Client: What surface does my antibody cover on its target, a DUF2887 domain-containing protein from Gongylonema pulchrum?

The target sequence is: MEDLAEKIRKDTQSTTALTAQEKSALQKMEDIGKNSGLTVRQQVDQVKAIFNALSETEQQKIRDFLRSELPPRPSPPPQ

The starting Fv is: VH: EVQLVESGGGLVQPGGSLRLSCAASGFNIGDNLMHWVRQAPGKGLEWVASINTKKSSKSYADSVKGRFTISADTSKNTAYLQMNSLRAEDTAVYYCARGDFVEGVLLYFGLDYWGQGTLVTVSS VL: DIQMTQSPSSLSASVGDRVTITCRASQSIGGDLAWYQQKPGKAPKLLIYSASSLESGVPSRFSGSRSGTDFTLTISSLQPEDFATYYCQQDYTILLTFGQGTKVEIK

Here is the predicted structure of the unmutated complex.
Amino acid sequence: MEDLAEKIRKDTQSTTALTAQEKSALQKMEDIGKNSGLTVRQQVDQVKAIFNALSETEQQKIRDFLRSELPPRPSPPPQ
Amino acid sequence: EVQLVESGGGLVQPGGSLRLSCAASGFNIGDNLMHWVRQAPGKGLEWVASINTKKSSKSYADSVKGRFTISADTSKNTAYLQMNSLRAEDTAVYYCARGDFVEGVLLYFGLDYWGQGTLVTVSS
Amino acid sequence: DIQMTQSPSSLSASVGDRVTITCRASQSIGGDLAWYQQKPGKAPKLLIYSASSLESGVPSRFSGSRSGTDFTLTISSLQPEDFATYYCQQDYTILLTFGQGTKVEIK
């Protein structure tokens, strides 16, 4: 059984949807989130700093990639 | 089909308690963040609490911290909001909602499904 | 806390009008912003997530954009079903906050 974080790490390495710089940023963000030597506030600040330093296009590519790694949204209820 | 159904609302006096339930179907609540969002009559939306059911991590708005407790029972696919020490300003329609996220990178993708809400009235 | 300030609080418009609603964050939040539509007596409905990503099933006349800490929801040609209240919501952190809402009324 593979959890979502492991799926994302593996797919990040193999995807053609992201550039090397985008993959590197995503990996750094994940490493910061796992760093038990940081406070929660420090993790949030450092992760957001990396992501927000990317261009809007790069940010959108990463968001789209990560959304594709999640289960599809189910159909809405009938009106 | 996704459905969220809130229940447990009603009239309660100040200082009282209520427990709200949010029964989910069409998805497993363990796969999402679950949220409570309230709306006072004629007012806007106010976030109340969120839970990551797999990790049992919980977050609260300052206005309810120490008085409200969010919880979940994944075997019943149901989220809960225990509301203690209720005040008149807690009067609102309480919605439950779900949202996707990627925790390790702190990215969220909106609250995509909402229940129809349950009314809580706190009045003497 | 991250405060979200919407403007205007209300507006009147006719079918076919271009409508623009603005939301300003009290600090930098990147693109971590969602837009919701709410009709009277109904739960909110997600329109836009991540500042500019259109939710599946939402008509393409809705769009979102960002400039610094200012965020805009645009309805390119208002339809009768679009008369509603619109909310922005930041999700930069798990401590979510909503704007106060913008009511769009028929004129």
């Amino acid at each position: 059984m593979e959890d979502l974080a492991e799926k994302i790490r593996k797919d990040t390495q193999s995807t053609t949807a992201l550039t090397a710089q985008e993959k590197s940023a995503l990996q750094k963000m994940e490493d910061i989130g796992k760093n038990s030597g940081l406070t929660v506030r420090q993790q949030v600040d450092q992760v957001k700093a990396i992501f927000n330093a990317l261009s809007e296009t790069e940010q959108q590519k990463i968001r789209d990639f990560l959304r594709s790694e999640l289960p599809p949204r189910p159909s809405p209820p009938p009106q | 089909e996704v459905q969220l159904v809130e229940s447990g609302g009603g009239l309660v006096q100040p200082g009282g308690s209520l427990r709200l339930s949010c029964a989910a179907s069409g998805f497993n609540i363990g796969d999402n963040l679950m949220h409570w969002v309230r709306q006072a009559p004629g007012k806007g939306l106010e976030w109340v609490a969120s839970i990551n059911t797999k990790k049992s991590s919980k977050s609260y708005a300052d206005s309810v911290k120490g008085r409200f407790t969010i919880s979940a029972d994944t075997s019943k696919n149901t989220a809960y909001l225990q509301m203690n020490s209720l005040r008149a300003e807690d009067t609102a329609v309480y919605y439950c909602a779900r949202g996707d996220f990627v925790e390790g990178v702190l990215l969220y993708f909106g609250l995509d499904y909402w229940g129809q809400g349950t009314l809580v009235t706190v009045s003497s | 806390d991250i405060q979200m300030t919407q403007s205007p609080s209300s507006l009147s418009a006719s079918v076919g009008d271009r409508v623009t609603i603005t939301c300003r964050a009290s600090q930098s939040i990147g693109g971590d912003l969602a837009w919701y539509q709410q009709k009277p007596g109904k739960a909110p409905k997600l329109l836009i997530y991540s500042a500019s990503s259109l939710e599946s099933g939402v008509p393409s006349r809705f769009s979102g954009s960002r400039s610094g800490t200012d965020f805009t929801l645009t309805i390119s040609s208002l339809q009768p079903e679009d008369f509603a209240t619109y909310y922005c919501q930041q999700d930069y952190t798990i401590l979510l906050t909503f704007g106060q809402g913008t009511k769009v009324e028929i004129k």

Consultant: It covers a helical face and the adjoining proline-rich tail, including hydrophobic V44, V47, F51, L66 and L70 and basic K48, R63, R67 and R73. Numbering is sequential along each chain. Binder residues are labelled heavy or light, and all others are the target's. Every structure and binding effect here is a prediction, with no measurement behind it.

Client: The starting design is our template. Light D32 forms salt bridges with K48 and R63. What does light D32H do?

Consultant: It is expected to hurt badly. Histidine rests against F51, but the salt bridges disappear. This basic patch probably needs a negative partner.

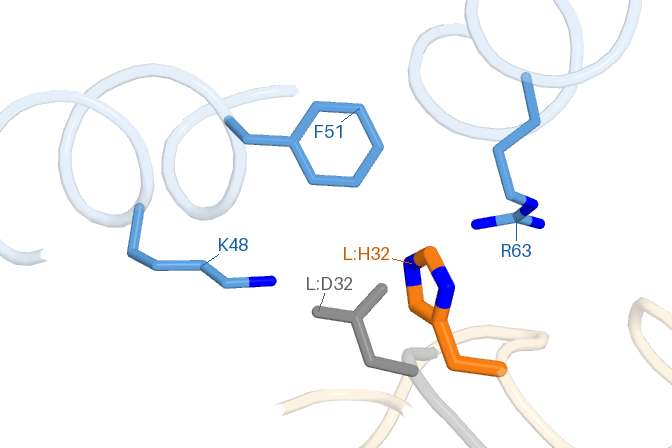
Light D32H with K48, F51 and R63, showing the old side chain in gray, the new in orange and target residues in blue. Each close-up shows one of several predicted models, with close polar atoms joined by dashes; the text follows the consensus of the predictions, so the two can differ.

Client: Heavy L107, in CDR-H3, lies against F51 and R63. How about heavy L107I?

Consultant: The predicted effect is positive, so this mutant becomes the template. Isoleucine keeps F51 and trades R63 for L66, while heavy V105 reaches E30. Branching nearer the backbone may fit this hydrophobic surface better.

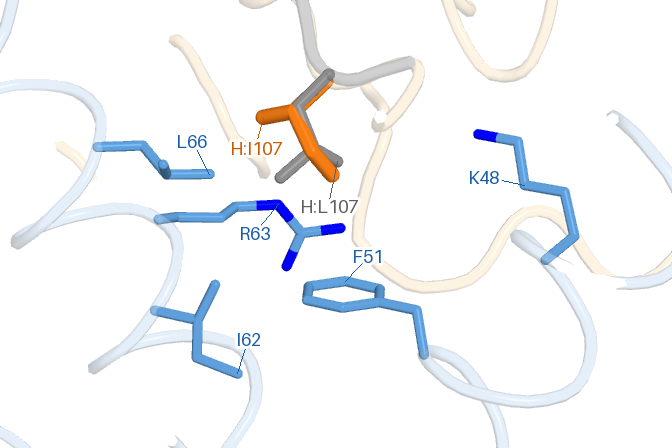
Heavy L107I with target F51, R63 and L66.

Client: And light Y92D? This CDR-L3 tyrosine leans on K48, hydrogen-bonds to it through its backbone, and also bonds to N52.

Consultant: That is expected to hurt. Aspartate only grazes V44 and K48, and heavy F106's predecessor, heavy L106, loses its hold on K48. The ring may help position that lysine.

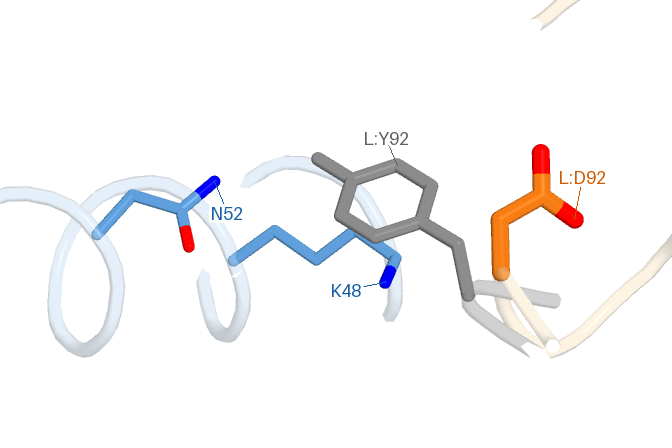
Light Y92D with target K48 and N52.

Client: What if the same tyrosine, beside K48 and N52, undergoes light Y92F?

Consultant: The predicted effect is negative. Phenylalanine keeps the K48 contacts and touches N52, but cannot hydrogen-bond to it, suggesting that the ring's polar group matters.

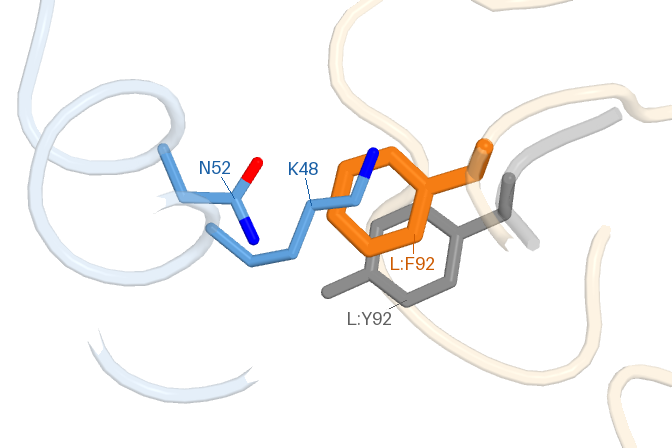
Light Y92F with target K48 and N52.

Client: Heavy L106 contacts V44, V47 and K48, with its backbone bonded to K48. What about heavy L106F?

Consultant: This change is expected to help and joins the template. Phenylalanine retains the backbone bond and spreads across Q43, V44 and V47. The broader ring probably covers that helix better.

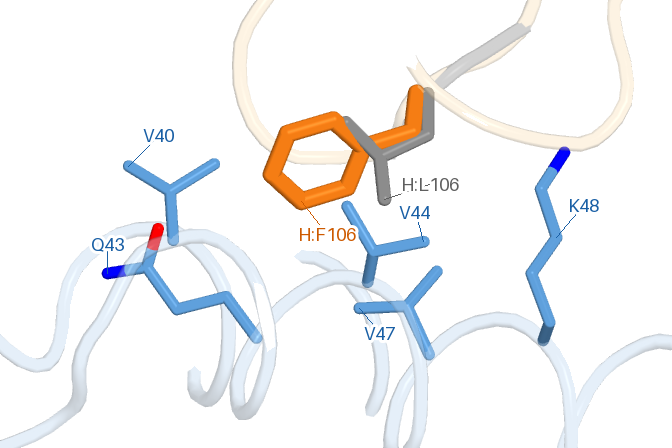
Heavy L106F with target Q43, V44, V47 and K48.

Client: Heavy D112, at the base of CDR-H3, has a salt bridge with R73. What follows from heavy D112R?

Consultant: The predicted effect is neutral, and the template stays. Arginine lies against R73 and P76, near like charges, and heavy D100 loses its bridge to R67. The contacts don't explain why this is tolerated.

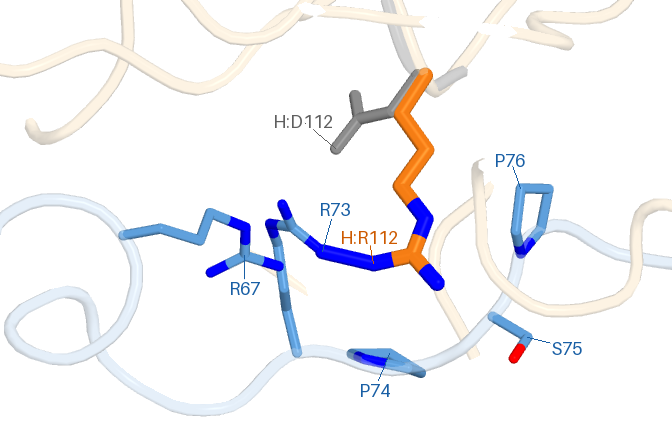
Heavy D112R with target R67, R73 and P76.

Client: Heavy F109 sits against L66, R67 and L70, its backbone bonded to R73. How does heavy F109E fare?

Consultant: Its predicted effect is strongly negative. Glutamate bridges to R67 and R73, but the antibody shifts, and heavy D100 and heavy V102 lose contacts. Charge pairing apparently cannot replace the ring's hydrophobic packing.

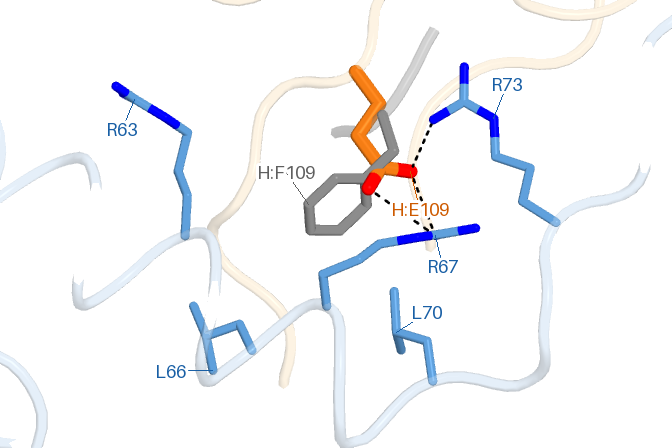
Heavy F109E with target L66, R67, L70 and R73.

Client: In CDR-L2, light S53 hydrogen-bonds to Q60. What about light S53N?

Consultant: It is expected to make little difference, so serine stays. Asparagine merely brushes Q60 and D64, and light D32 loses its R63 bridge. The Q60 bond seems dispensable.

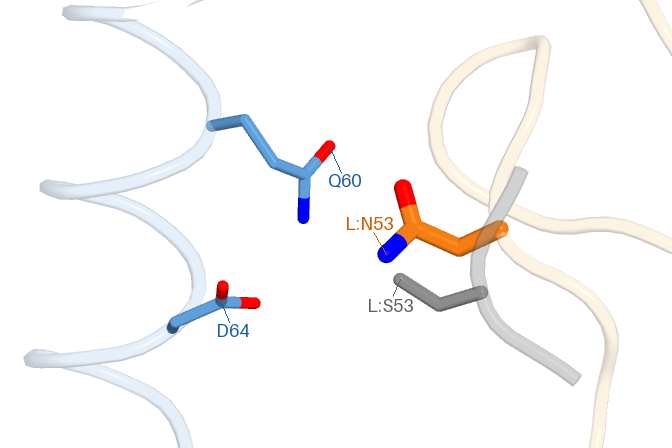
Light S53N with target Q60 and D64.

Client: Nearby, light S50 now only skims Q60 and R63. And light S50L?

Consultant: That mutant is expected to hurt. Leucine presses against R63, which loses its bridge to light D32. Bulk may disturb the arginine, though light S53N loses the same bridge without penalty, so the explanation is incomplete.

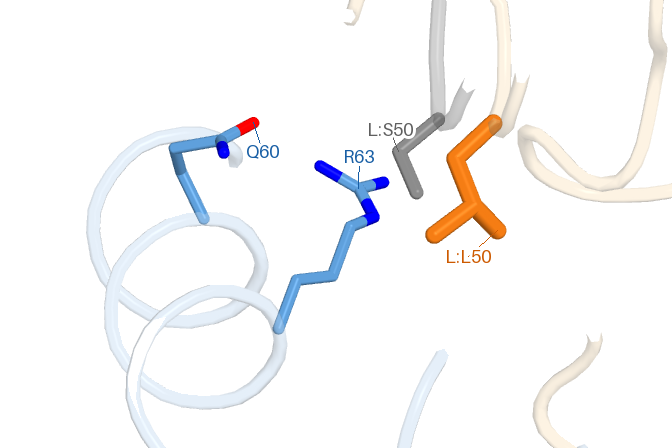
Light S50L with target Q60 and R63.

Client: What about heavy G104S/light S52T? The glycine has faint contact with M29, G33 and V47, and the serine with Q60.

Consultant: Together they are expected to help, and both enter the template. Contacts remain faint: heavy S104 with A5, M29, E30 and G33, and light T52 with Q60. That doesn't explain the gain. Replacing glycine might steady CDR-H3, but neither change can be credited alone.

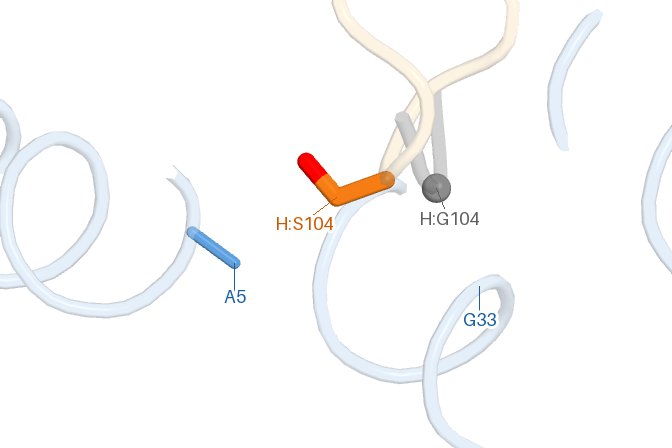
Heavy G104S with target A5 and G33.

Client: Heavy V102 nestles against I8, L66 and L70, while light Y49, in the framework, grazes R67 and R73. What does heavy V102P/light Y49K do?

Consultant: The pair is expected to hurt greatly. Proline has no lasting target contact, and lysine puts positive charge against R67. Lost packing, an altered loop or repulsion could each contribute.

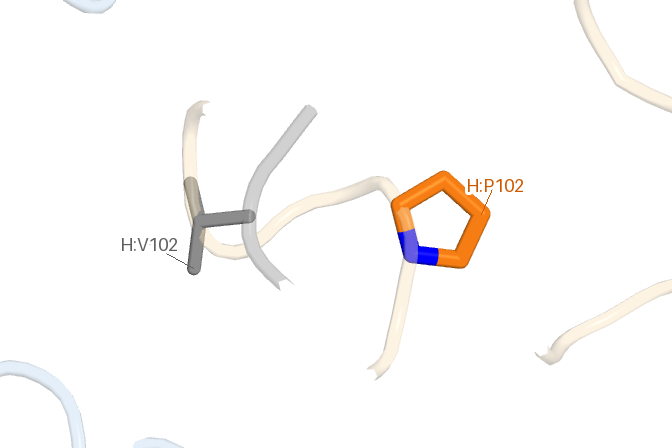
Heavy V102P, with the old binder laid onto the new pose.

Client: Consider heavy D112Y/light Y92H. The aspartate pairs with R73, and the tyrosine now simply rests on K48.

Consultant: The predicted effect is about nil, and neither is kept. Heavy Y112 lies against R73 and P76, while light H92 touches K48 and hydrogen-bonds to N52. Histidine may serve as another polar ring, although the changes could offset each other.

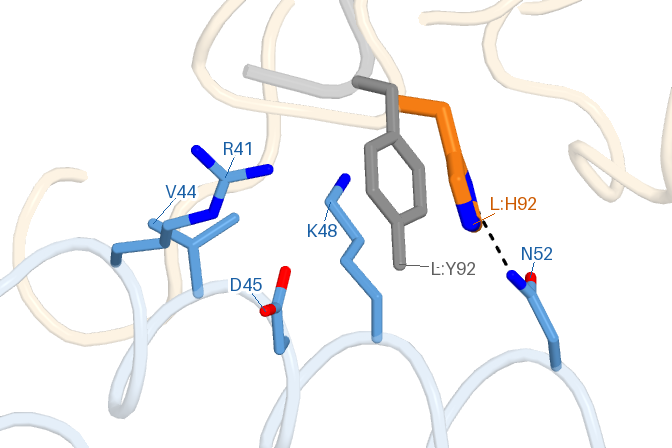
Light Y92H with target V44, K48 and N52.

Client: Light G30, in CDR-L1, hardly reaches N52. How about light G30F?

Consultant: Here the predicted effect is negative. Phenylalanine makes fuller contact with N52, so the contacts offer no clear cause. Perhaps the loop needs glycine's flexibility.

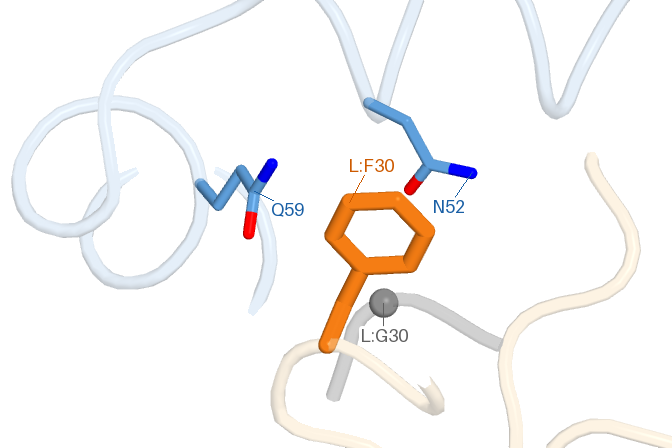
Light G30F with target N52 and Q59.

Client: Heavy F101 makes glancing contact with L4 and L70. And heavy F101I?

Consultant: It is expected neither to help nor to hurt, leaving the template unchanged. Isoleucine just brushes L70, so this side chain probably contributes little.

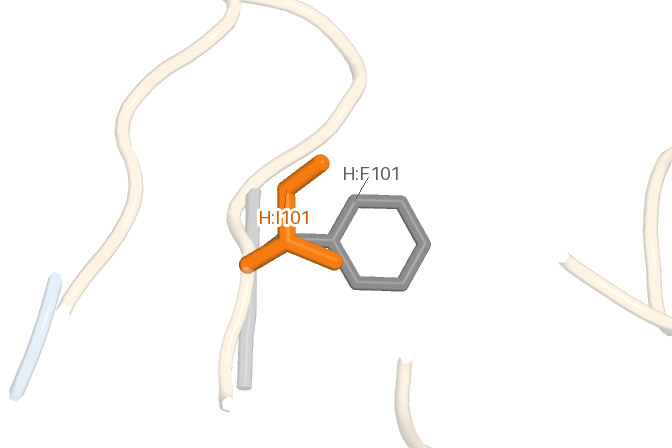
Heavy F101I, with no target residue near enough to draw.

Client: Heavy F109 currently covers R67 and L70, with its backbone bond to R73. What about heavy F109L?

Consultant: Leucine is expected to hurt. The backbone bond survives, but the packing goes. As with glutamate, the missing ring is the likely cost, and hydrophobicity alone seems insufficient.

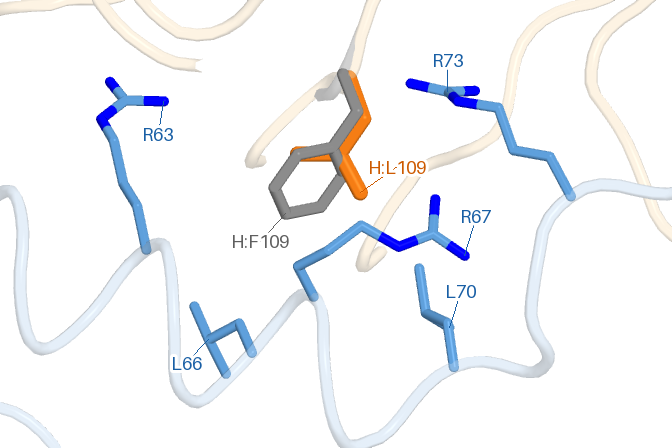
Heavy F109L with target R67, L70 and R73.

Client: And heavy F106L/F109S? The former ring covers Q43, V44 and V47, the latter R67 and L70.

Consultant: The predicted effect is large and negative. The antibody repositions, heavy L106 moves to M29, F51 and L66, and heavy S109 scarcely reaches R73. Removing both rings plausibly unseats CDR-H3, consistent with the single changes, though their shares here are unknown.

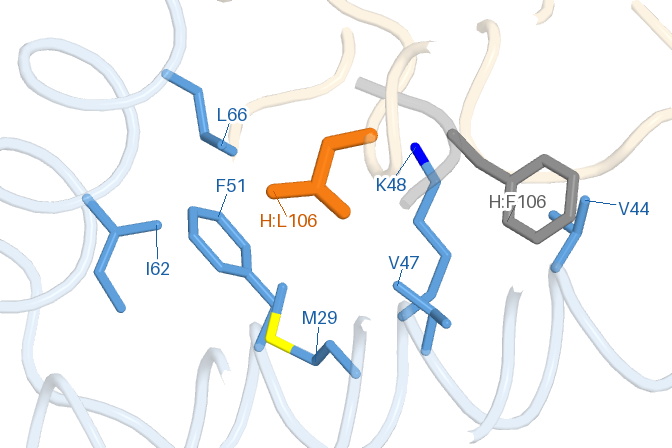
Heavy F106L with target M29, V44, V47, F51 and L66.

Client: Which design comes out best overall?

Consultant: The template carrying heavy G104S/L106F/L107I and light S52T. Its predicted effect relative to the start is strongly positive, and its interface is modelled with confidence.

Its sequence is: VH: EVQLVESGGGLVQPGGSLRLSCAASGFNIGDNLMHWVRQAPGKGLEWVASINTKKSSKSYADSVKGRFTISADTSKNTAYLQMNSLRAEDTAVYYCARGDFVESVFIYFGLDYWGQGTLVTVSS VL: DIQMTQSPSSLSASVGDRVTITCRASQSIGGDLAWYQQKPGKAPKLLIYSATSLESGVPSRFSGSRSGTDFTLTISSLQPEDFATYYCQQDYTILLTFGQGTKVEIK

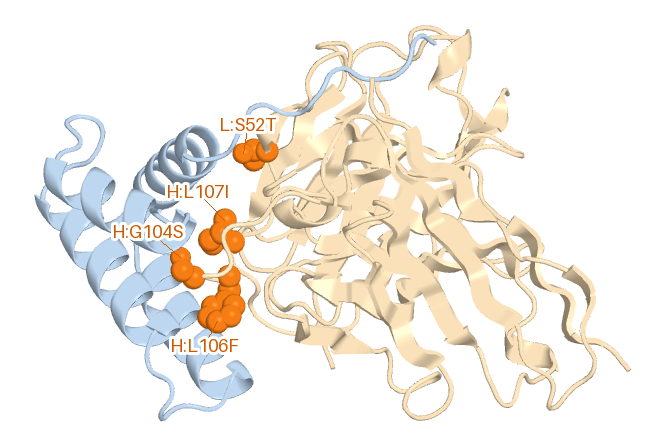
The final complex, with the target pale blue, the binder pale orange and side chains that differ from the start as orange spheres.

Client: So what does this target want from a binder?

Consultant: The predictions favor a hydrophobic CDR-H3 flanked by well-placed acids. They prefer phenylalanine at heavy 106 over V44 and V47, isoleucine at heavy 107 against F51 and L66, and phenylalanine at heavy 109 across R67 and L70. Heavy V102 supplies packing on I8, L66 and L70, though its contribution is never isolated. Heavy S104 and light T52 are supported only as a pair.

Around that core, they favor an acid at light 32 for K48 and R63, a ring with a polar group at light 92, and small residues at light 30 and light 50. Heavy 101, heavy 112 and light 53 appear more tolerant. They argue against removing the light D32 charge, adding bulk beside R63, or giving up the heavy F109 ring, even in exchange for new salt bridges.